Questions and answers on a minibinder for a glyoxalase-family protein

What does a binder meet on this target? The most distinctive feature is a lone lysine on a strand, a positive charge beside a helix rich in leucine. A second helix carries an aspartate, a valine, an alanine and two threonines, and ends in a leucine-glycine stretch whose backbone is open to hydrogen bonding. The target is a Glyoxalase/bleomycin resistance protein/dioxygenase from Lipomycetaceae, and the sequence shown may be one domain of it. Structures and binding effects alike are computed from models, and no experiment has yet tested them.

Target sequence: MTLFDHYRLYVTDLKTARAFYDPILLLLGYKVTYEAEGTIVYHSNDTSVKDAFVVSTAKEGRVIAPQHISFAAPSVDVVKAFHTTALGLGAKDYGAPGPRPEYAPDYYAAFVTDFDGNNVEFTTHV

Starting binder, a 90-residue minibinder: SEEFANEGEQDRKIREAMDGLEEALPDVLNMSLESLPGLVTEEDLIIVKRATLEGMLKRLKEAYPKASPKLRARIRARIKEVEAALKKLQ

The predicted pose of the binder on its target:
């Protein structure tokens, strides 16, 4: 059971968002399973896992507030792969892979800013 | 690309970007299924590596005309390295 059935992120440009989210979510085994009408949906390759990450184009004239999203990573190696991949894709560094004892003793994370100003994090507990 | 008046600061920014890219490039090339979740397939990993390398290549090509002659040689070497890596992903 997951806490979220799905989460929806509004973006300014779906092509730009896909160029970023497709590769970084593949590191978690998530890929696009549905695309239509300015919306894409990512699901796990494990079909028994039902949660989804959803990306939609914001409607014209709607203000998009920057969000903070932390994706649960299974290991330090995946947190590092995320950061390397995201920076390669042109995202801005917002925190190199490393321990965050100020958050919790076992907290390990990396942060980047996506092209809409969202703070995107991968986190694992070591 | 021909604005020599700002070459010093622009060159510094390009050098810093090159340092970061050169530090990350081995990590991209050495990314393996052993360090990733079992749900990640070999095909998925190739997609990730290709997207990352293509992003690096784009930024290298964008930096090239803005760089001093010394930095252009360094950027060209990295472009060749990234292009060779992309060919190996076939």
């Amino acid at each position: 059971m997951t806490l979220f059935d799905h989460y929806r992120l509004y973006v300014t440009d779906l092509k730009t968002a896909r160029a970023f989210y497709d590769p970084i979510l593949l590191l978690l085994g998530y890929k696009v399973t549905y695309e239509a009408e300015g919306t894409i949906v990512y699901h796990s390759n494990d079909t028994s896992v039902k949660d989804a990450f959803v990306v939609s184009t914001a409607k014209e004239g709607r203000v998009i507030a920057p969000q903070h999203i932390s994706f649960a990573a299974p290991s330090v190696d995946v947190v590092k792969a995320f950061h390397t991949t995201a920076l390669g894709l042109g995202a801005k560094d917002y925190g190199a892979p490393g321990p965050r004892p100020e958050y919790a003793p076992d907290y390990y994370a990396a942060f980047v800013t996506d092209f809409d100003g969202n703070n995107v994090e991968f986190t694992t507990h070591v | 690309s021909e604005e020599f008046a700002n070459e010093g600061e622009q060159d510094r920014k390009i050098r810093e970007a090159m340092d970061g890219l050169e530090e990350a490039l081995p990590d991209v090339l050495n990314m393996s299924l052993e360090s990733l979740p079992g749900l990640v397939t070999e095909e998925d990993l190739i997609i990730v590596k290709r997207a990352t390398l293509e992003g690096m290549l784009k930024r290298l090509k964008e930096a090239y005309p803005k760089a001093s002659p010394k930095l252009r040689a360094r950027i060209r070497a990295r472009i060749k390295e990234v292009e060779a890596a992309l060919k190996k992903l076939q």

The lysine is the target's Lys31, close to Leu26 and Leu27. The second helix runs from Asp77 past Ala81, Thr84 and Thr85 to Leu87 and Gly88. Each step below mutates the reference, meaning the best design so far, which at first is the starting binder.

Step 1. Q: Met56 sits on the binder's second helix, near the target's glycine-rich turn. What does Met56Ile do? A: It ranks about level with the reference, which stays unchanged. Met56 rests against the target's Gly88 and shares a backbone-to-backbone hydrogen bond with it, and Ile56 does both as well. The likely reason for the tie is that one nonpolar side chain replaces another.

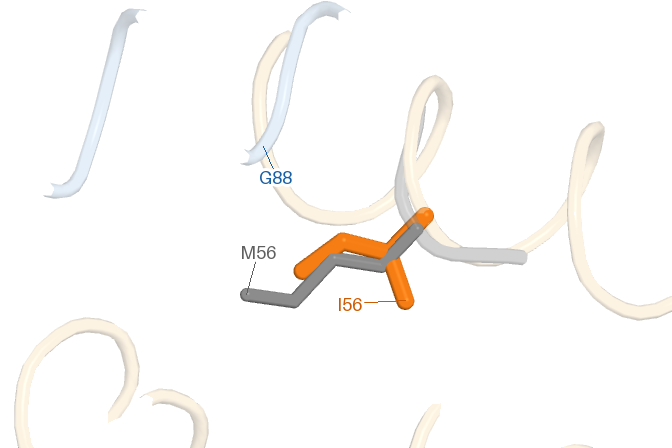
Met56Ile in close-up, with the old side chain gray, the new one orange and the target's Gly88 blue. The close-ups each come from a single predicted structure, whose polar contacts are dashed; the description keeps to bonds found in a majority of the models.

Step 2. Q: Asp44 begins the binder's second helix. What happens when Asp44Glu is combined with Met56Ile? A: The pair is predicted to diminish binding strongly, and the reference is kept. Asp44 touches the target's Leu26 and forms a salt bridge with Lys31. Glu44 still touches Leu26 but hydrogen-bonds to Asn45 instead, leaving the lysine unpaired. Ile56 keeps its contact with Gly88 but not the backbone bond. Since Met56Ile alone changes little, suspicion falls on Asp44Glu or on the combination, perhaps through the lost charge pairing.

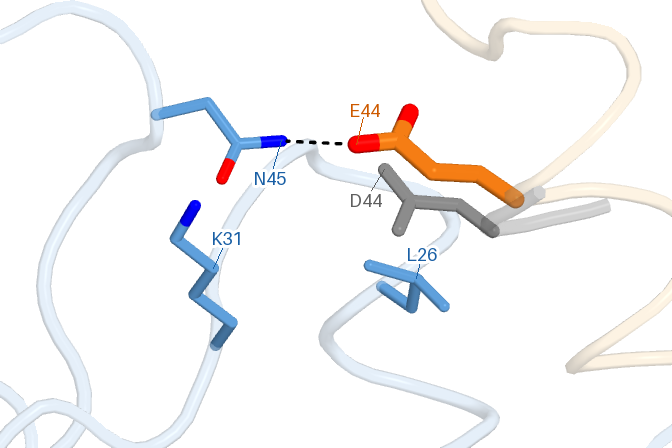
Asp44Glu in close-up, with the target's Leu26, Lys31 and Asn45.

Step 3. Q: Met31 lies in the loop after the binder's first helix. What does Met31Val do? A: It is inferior by the score, so the reference stands. Met31 lies against the target's Ala81, whereas Val31 has no lasting contact with the target. Valine is shorter than methionine, which may be why it fails to replace that contact. The binder's Leu39 also loses its packing against Asn45.

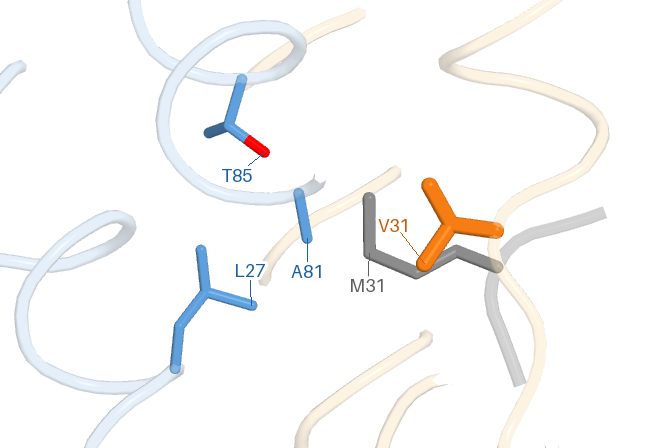
Met31Val in close-up, with the target's Leu27, Ala81 and Thr85.

Step 4. Q: Gly55 is on the binder's second helix, one residue before Met56. What does Gly55Thr do? A: The calculation neither favors nor disfavors it clearly, and the reference remains. Gly55 is only marginally in contact with the target's Gly88, while Thr55 reaches Leu89. Against that gain, Met56 loses its backbone bond to Gly88, Arg59 loses one side-chain bond to the same residue's backbone, and Thr52 leaves Thr85. Gains and losses may roughly cancel.

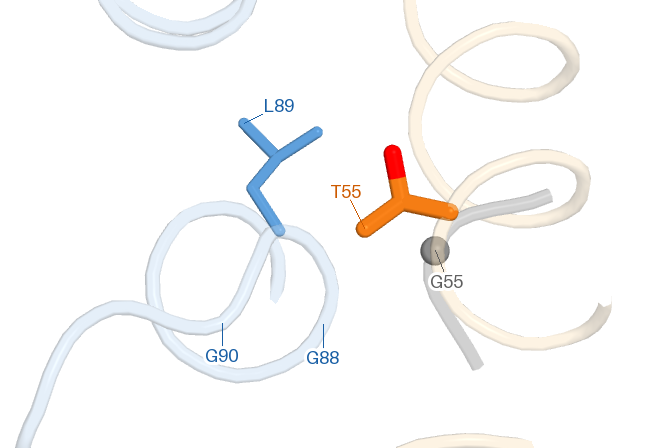
Gly55Thr in close-up, with the target's Gly88, Leu89 and Gly90.

Step 5. Q: Ala24 is on the binder's first helix, at the edge of the interface. What does Ala24Pro do? A: It is expected to reduce affinity, and the reference is retained. Ala24 grazes the target's Thr84 and Pro24 has no steady contact, so little is lost directly. Asp27 and Leu36 even gain contacts, with Thr84 and Val78. The contacts do not explain the result; a plausible cause is that proline fits poorly within a helix.

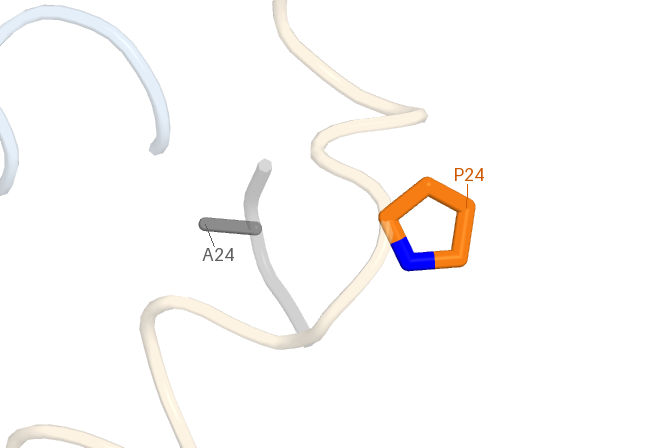
Ala24Pro in close-up, the old binder laid onto the new pose; no target residue is close enough to be drawn.

Step 6. Q: Leu36 and Leu39 are both in the binder's loop between helices. What do Leu36Ala and Leu39Phe do together? A: They rank about the same as the reference, which carries on. Leu36 covers the target's Leu27, and Ala36 has no lasting contact. Leu39 touches Asn45 and Asp46 and bonds to Asn45 through its backbone; Phe39 keeps only Asp46. Meanwhile the binder's Leu33 picks up Asp77 and Val78. That new nonpolar contact may offset the losses, but the two mutations cannot be judged separately.

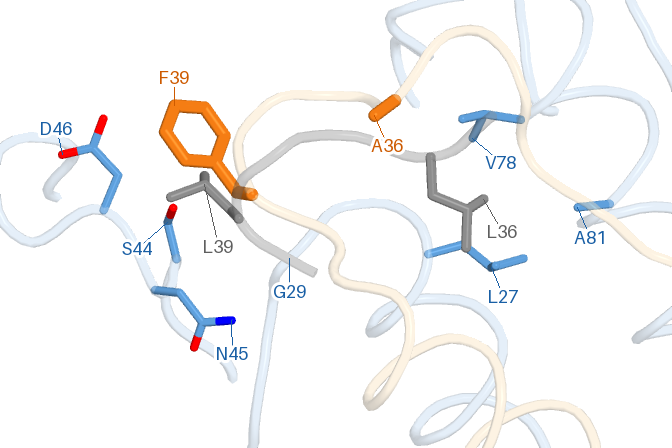
Leu36Ala and Leu39Phe in close-up, with target residues including Leu27, Asn45, Asp46, Val78 and Ala81.

Step 7. Q: Val28 is near the end of the binder's first helix. What does Val28Asn do? A: It is strongly disfavored by the calculation, and the reference does not change. Val28 sits against the target's Thr84, but Asn28 has no steady contact. Elsewhere, Pro37 leaves Val78 and Thr52 leaves Gly88. Asparagine is polar where valine is nonpolar, which may make it a poor replacement here.

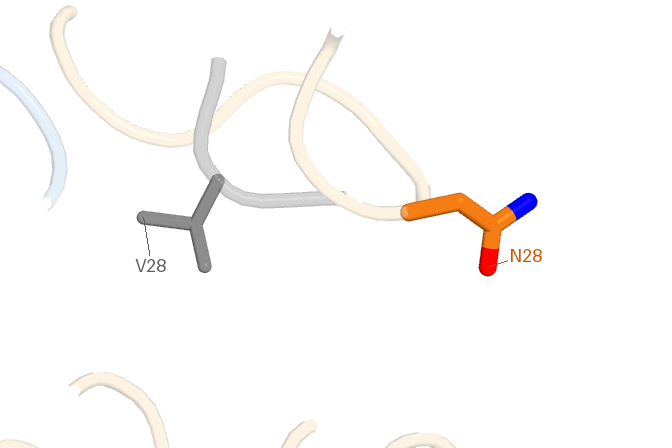
Val28Asn in close-up, the old binder laid onto the new pose; no target residue is close enough to be drawn.

Step 8. Q: What happens when loop residue Leu36 becomes tryptophan and helix residue Asp44 becomes asparagine, as Leu36Trp with Asp44Asn? A: The pair ranks worse, and the reference is kept. Trp36 gains plenty: it covers the target's Leu27, Val78 and Ala81, and its side chain bonds to the backbone of Leu27. Asn44 still touches Leu26 and bonds to Asn45, but the salt bridge with Lys31 is gone. Asparagine carries no charge to pair with the lysine, a possible reason for the drop, though neither mutation is tested alone.

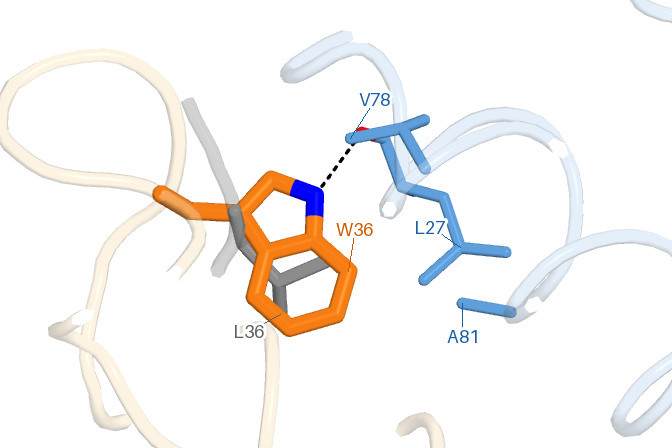
Leu36Trp in close-up, with the target's Leu27, Val78 and Ala81.

Step 9. Q: Leu39 and Val40 are neighbors in the loop leading to the binder's second helix. What do Leu39Ile and Val40Thr do together? A: They are predicted to boost binding, and the double mutant becomes the reference. Leu39 had met the target's Asn45 and Asp46, and Val40 had covered Leu27. Now Ile39 covers Leu27, while Thr40 is just within reach of Asn45. Gly38 supplies a backbone bond to Asn45, though Val28 loses Thr84. One reading is that nonpolar isoleucine suits the leucine and polar threonine suits the asparagine side, but the pair shares the credit.

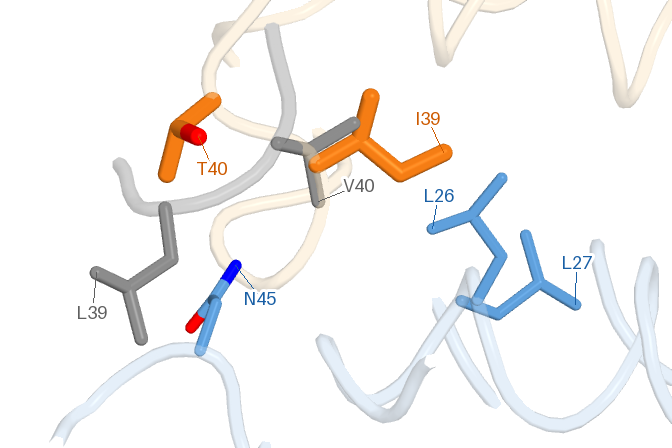
Leu39Ile and Val40Thr in close-up, the old binder laid onto the new pose, with the target's Leu26, Leu27 and Asn45.

Step 10. Q: Arg59 is on the binder's second helix, facing the end of the target's second helix. What does Arg59Gln do? A: It is superior by the score and joins the reference. In the previous reference, the Arg59 side chain bonds to the backbone of the target's Leu87. The Gln59 side chain bonds to the backbone of both Leu87 and Gly88, and Met31 also gains contact with Thr84. Glutamine can hydrogen-bond without bringing a charge that has no partner here, which may help.

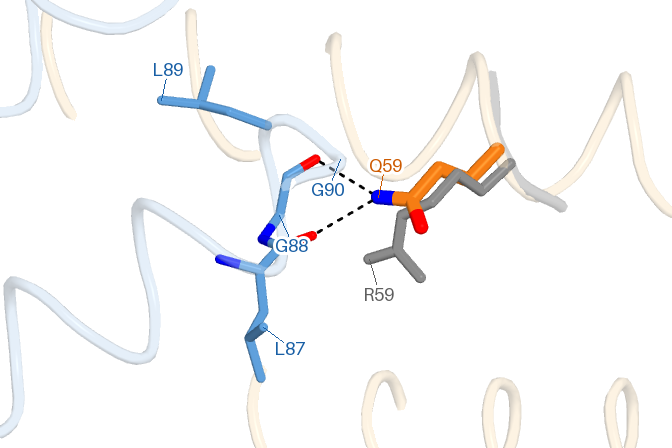
Arg59Gln in close-up, with the target's Leu87, Gly88, Leu89 and Gly90.

Step 11. Q: What do Met31Lys, in the loop, and Ile47Ser, on the second helix, do together? A: They are expected to reduce affinity by a large margin, so the reference stays. Met31 touches the target's Ala81 and Thr84, but Lys31 of the binder has no steady contact. Ile47 covers Leu26, and Ser47 scarcely reaches it. Both mutations swap a nonpolar side chain for a polar or charged one, a likely reason for the fall, though their shares are unknown.

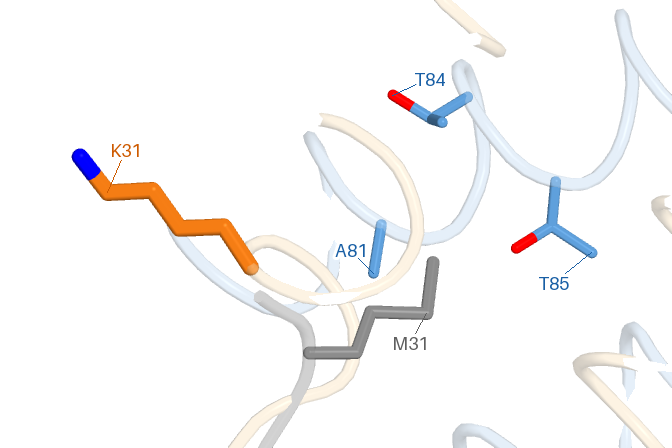
Met31Lys in close-up, with the target's Ala81, Thr84 and Thr85.

Step 12. Q: What happens when Leu36Phe in the loop is paired with Gly55Asp on the second helix? A: The pair ranks far worse, leaving the reference in place. Leu36 touches the target's Leu27 and Val78; Phe36 keeps Leu27 and trades Val78 for Ala81. Asp55 lies against Leu89. At the same time, Met31 loses both Ala81 and Thr84. The bulkier phenylalanine may crowd Met31 out, but the charge added at position 55 could matter too.

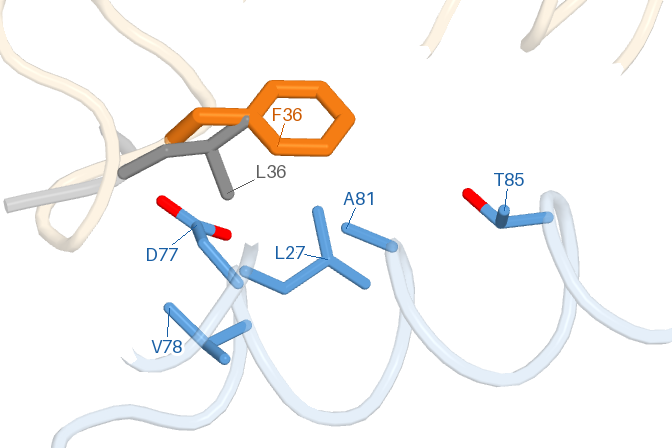
Leu36Phe in close-up, with target residues including Leu27, Asp77, Val78 and Ala81.

Step 13. Q: Ser35 is in the binder's loop, opposite the start of the target's second helix. What does Ser35Asp do? A: The score hardly moves, and the reference is retained. Ser35 touches the target's Asp77, and Asp35 does too, now with two negative charges close together. Like charges repel, so a penalty might be expected, yet none is predicted; the contacts do not say why.

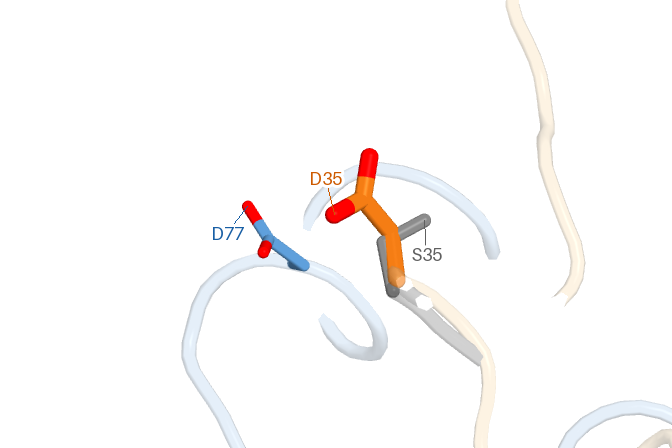
Ser35Asp in close-up, with the target's Asp77.

Step 14. Q: What does Ile39Leu do, restoring the starting residue in the loop while Thr40 stays? A: It comes out level with the reference, which is unchanged. Ile39 covers the target's Leu27, and Leu39 covers both Leu26 and Leu27. In exchange, Leu36 shifts from Leu27 to Ala81, and Gly38 loses its backbone bond to Asn45. The two side chains are similar in size and both nonpolar, which fits the tie.

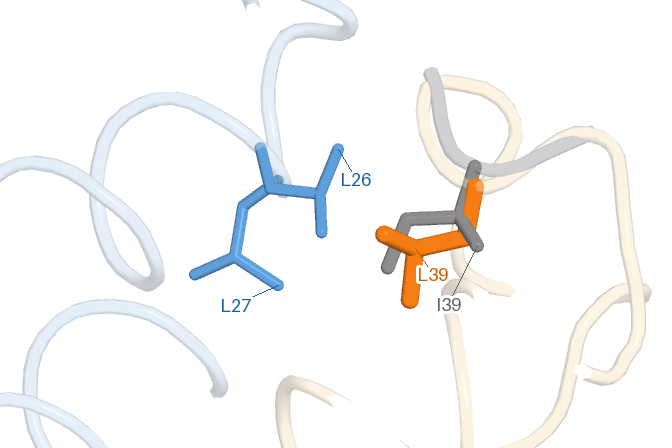
Ile39Leu in close-up, with the target's Leu26 and Leu27.

Step 15. Q: What does Ser35Asp do when joined by Asp44Glu at the start of the second helix? A: The pair is predicted to leave binding about where it was, and the reference holds. Asp35 again sits near the target's Asp77. Glu44 touches Leu26 and keeps the salt bridge with Lys31, unlike the glutamate in step 2. Preserving that charge pairing may be why this longer acid is tolerated here.

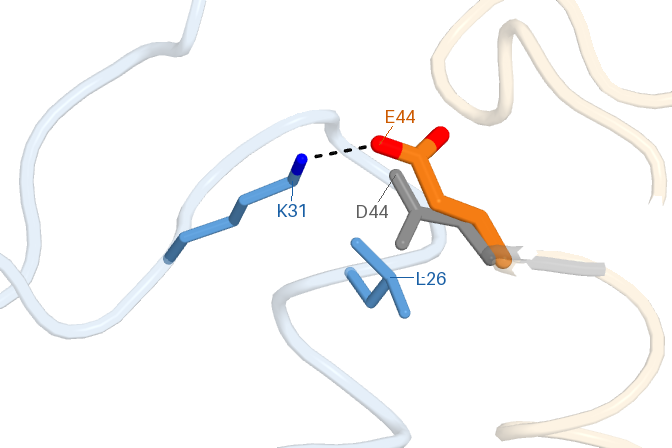
Asp44Glu in close-up, with the target's Leu26 and Lys31.

Step 16. Q: What do Ser35Asn in the loop and Gln59Gly on the second helix do together? A: They are disfavored by the calculation, and the reference stays. Asn35 keeps the contact with the target's Asp77. Gly59 has no steady contact, so the side-chain bonds to the backbone of Leu87 and Gly88 vanish. Glycine has no side chain to make them, which probably accounts for some of the loss, though the pair was not separated.

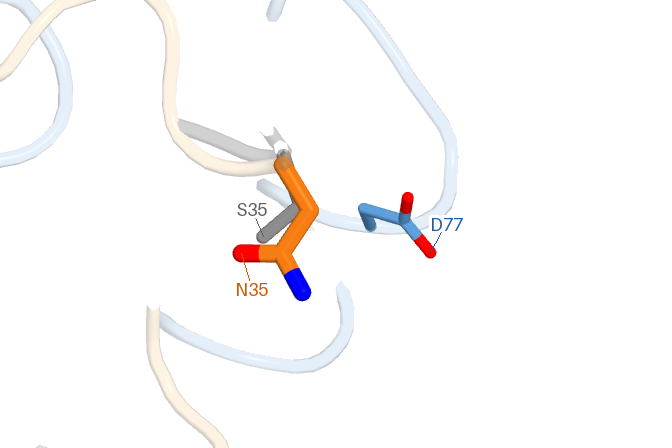
Ser35Asn in close-up, with the target's Asp77.

Step 17. Q: What do Ser35Gly and Gln59Trp do together at the same two positions? A: They are predicted to diminish binding greatly, and the reference is kept. Gly35 only skims the target's Ser75, Asp77 and Val78. Trp59 makes no lasting contact, and both glutamine bonds are lost. Large, aromatic tryptophan may be a poor substitute for a compact amide, but Ser35Gly could contribute.

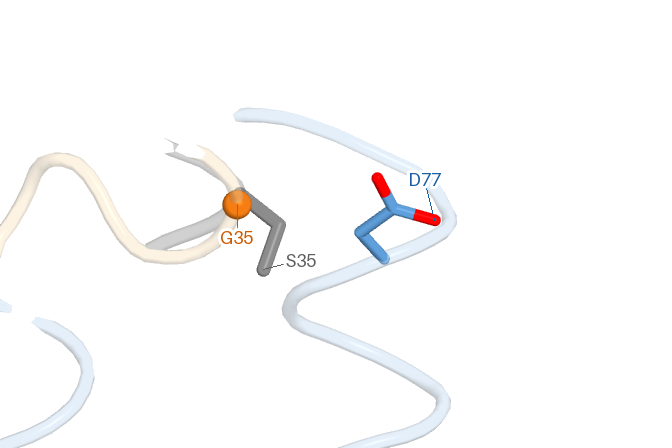
Ser35Gly in close-up, with the target's Asp77.

Step 18. Q: Gly38 is in the binder's loop, near the target's first helix. What does Gly38Arg do? A: It ranks neither clearly better nor worse, and the reference remains. The backbone bond to the target's Asn45 survives, and Arg38 adds contacts with Leu28 and Pro74. These neighbors are nonpolar and offer the arginine's charge no partner, which may explain why extra contact brings no predicted gain.

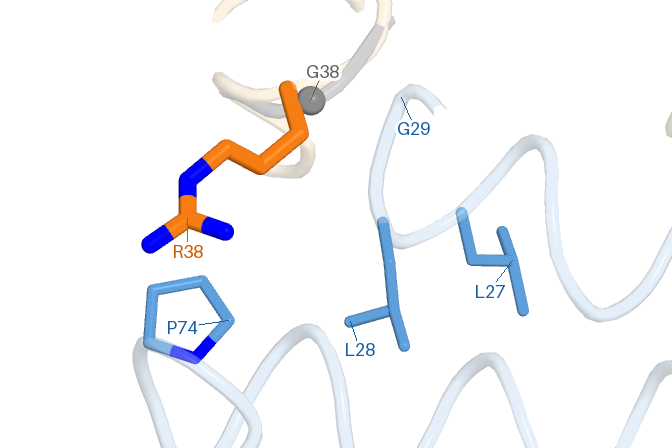
Gly38Arg in close-up, with the target's Leu27, Leu28, Gly29 and Pro74.

Step 19. Q: What does Gln59Tyr do on its own? A: It is inferior by the score, and the reference is not replaced. Gln59 bonds through its side chain to the backbone of the target's Leu87 and Gly88; Tyr59 has no steady contact. Although tyrosine has a polar hydroxyl, its bulky ring may not suit a place where the smaller amide fits.

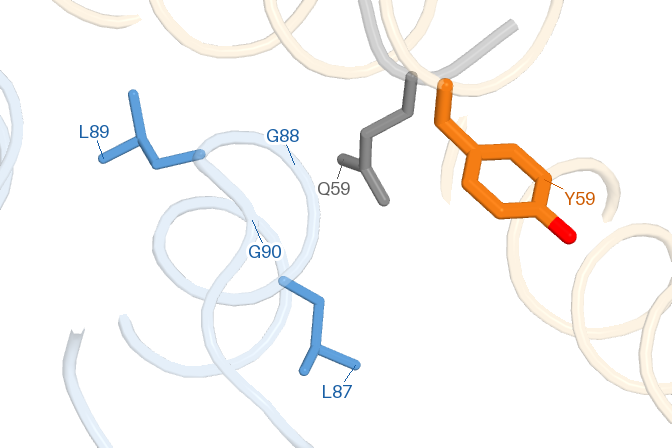
Gln59Tyr in close-up, with the target's Leu87, Gly88, Leu89 and Gly90.

The best design overall is therefore the reference from step 10: the starting binder with Leu39Ile, Val40Thr and Arg59Gln. It is predicted to bind better than the start, and its modeled interface is confident.

Final binder: SEEFANEGEQDRKIREAMDGLEEALPDVLNMSLESLPGITTEEDLIIVKRATLEGMLKQLKEAYPKASPKLRARIRARIKEVEAALKKLQ

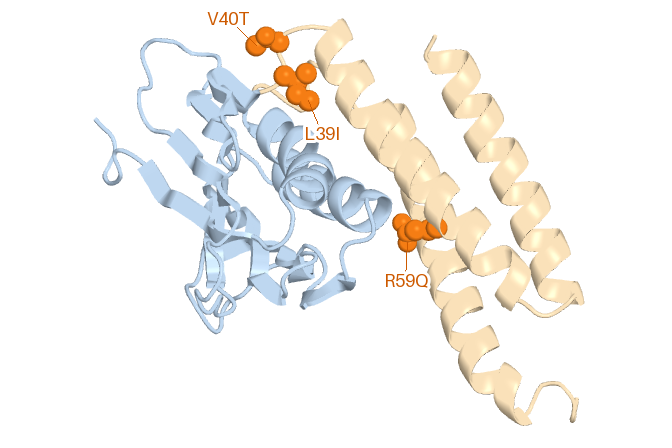
The whole final complex, target pale blue and binder pale orange, with the side chains that differ from the start as orange spheres.

What does this target want from a binder? At position 59 the predictions favor glutamine, whose side chain bonds to the backbone of the target's Leu87 and Gly88. Arginine ranks lower and tyrosine fails alone; glycine and tryptophan also do poorly, though each was paired with a change at Ser35.

At position 44 they favor an acid that pairs with the target's Lys31. Aspartate does so throughout, while glutamate is tolerated in the one model where it keeps the salt bridge. Uncharged asparagine appears only in a losing pair.

Facing the target's leucines, nonpolar side chains look best. Leucine and isoleucine are interchangeable at 39 once Thr40 is present. Leucine is the safe choice at 36, since phenylalanine and tryptophan appear only in losing pairs, although alanine passes in one pair. Ile47 also covers Leu26, and its replacement by serine was tested only alongside Met31Lys.

Toward the target's second helix, methionine is preferred to valine at 31, and lysine there is suspect. Met56 can become isoleucine. Position 35 accepts serine or aspartate, position 38 glycine or arginine, and position 55 glycine or threonine, all without clear gain.

The predictions advise against proline at 24 and asparagine at 28, even though Val28 has no steady contact in the final model. They also warn that adding contacts is not enough: Trp36 and Arg38 both gain them without a better rank.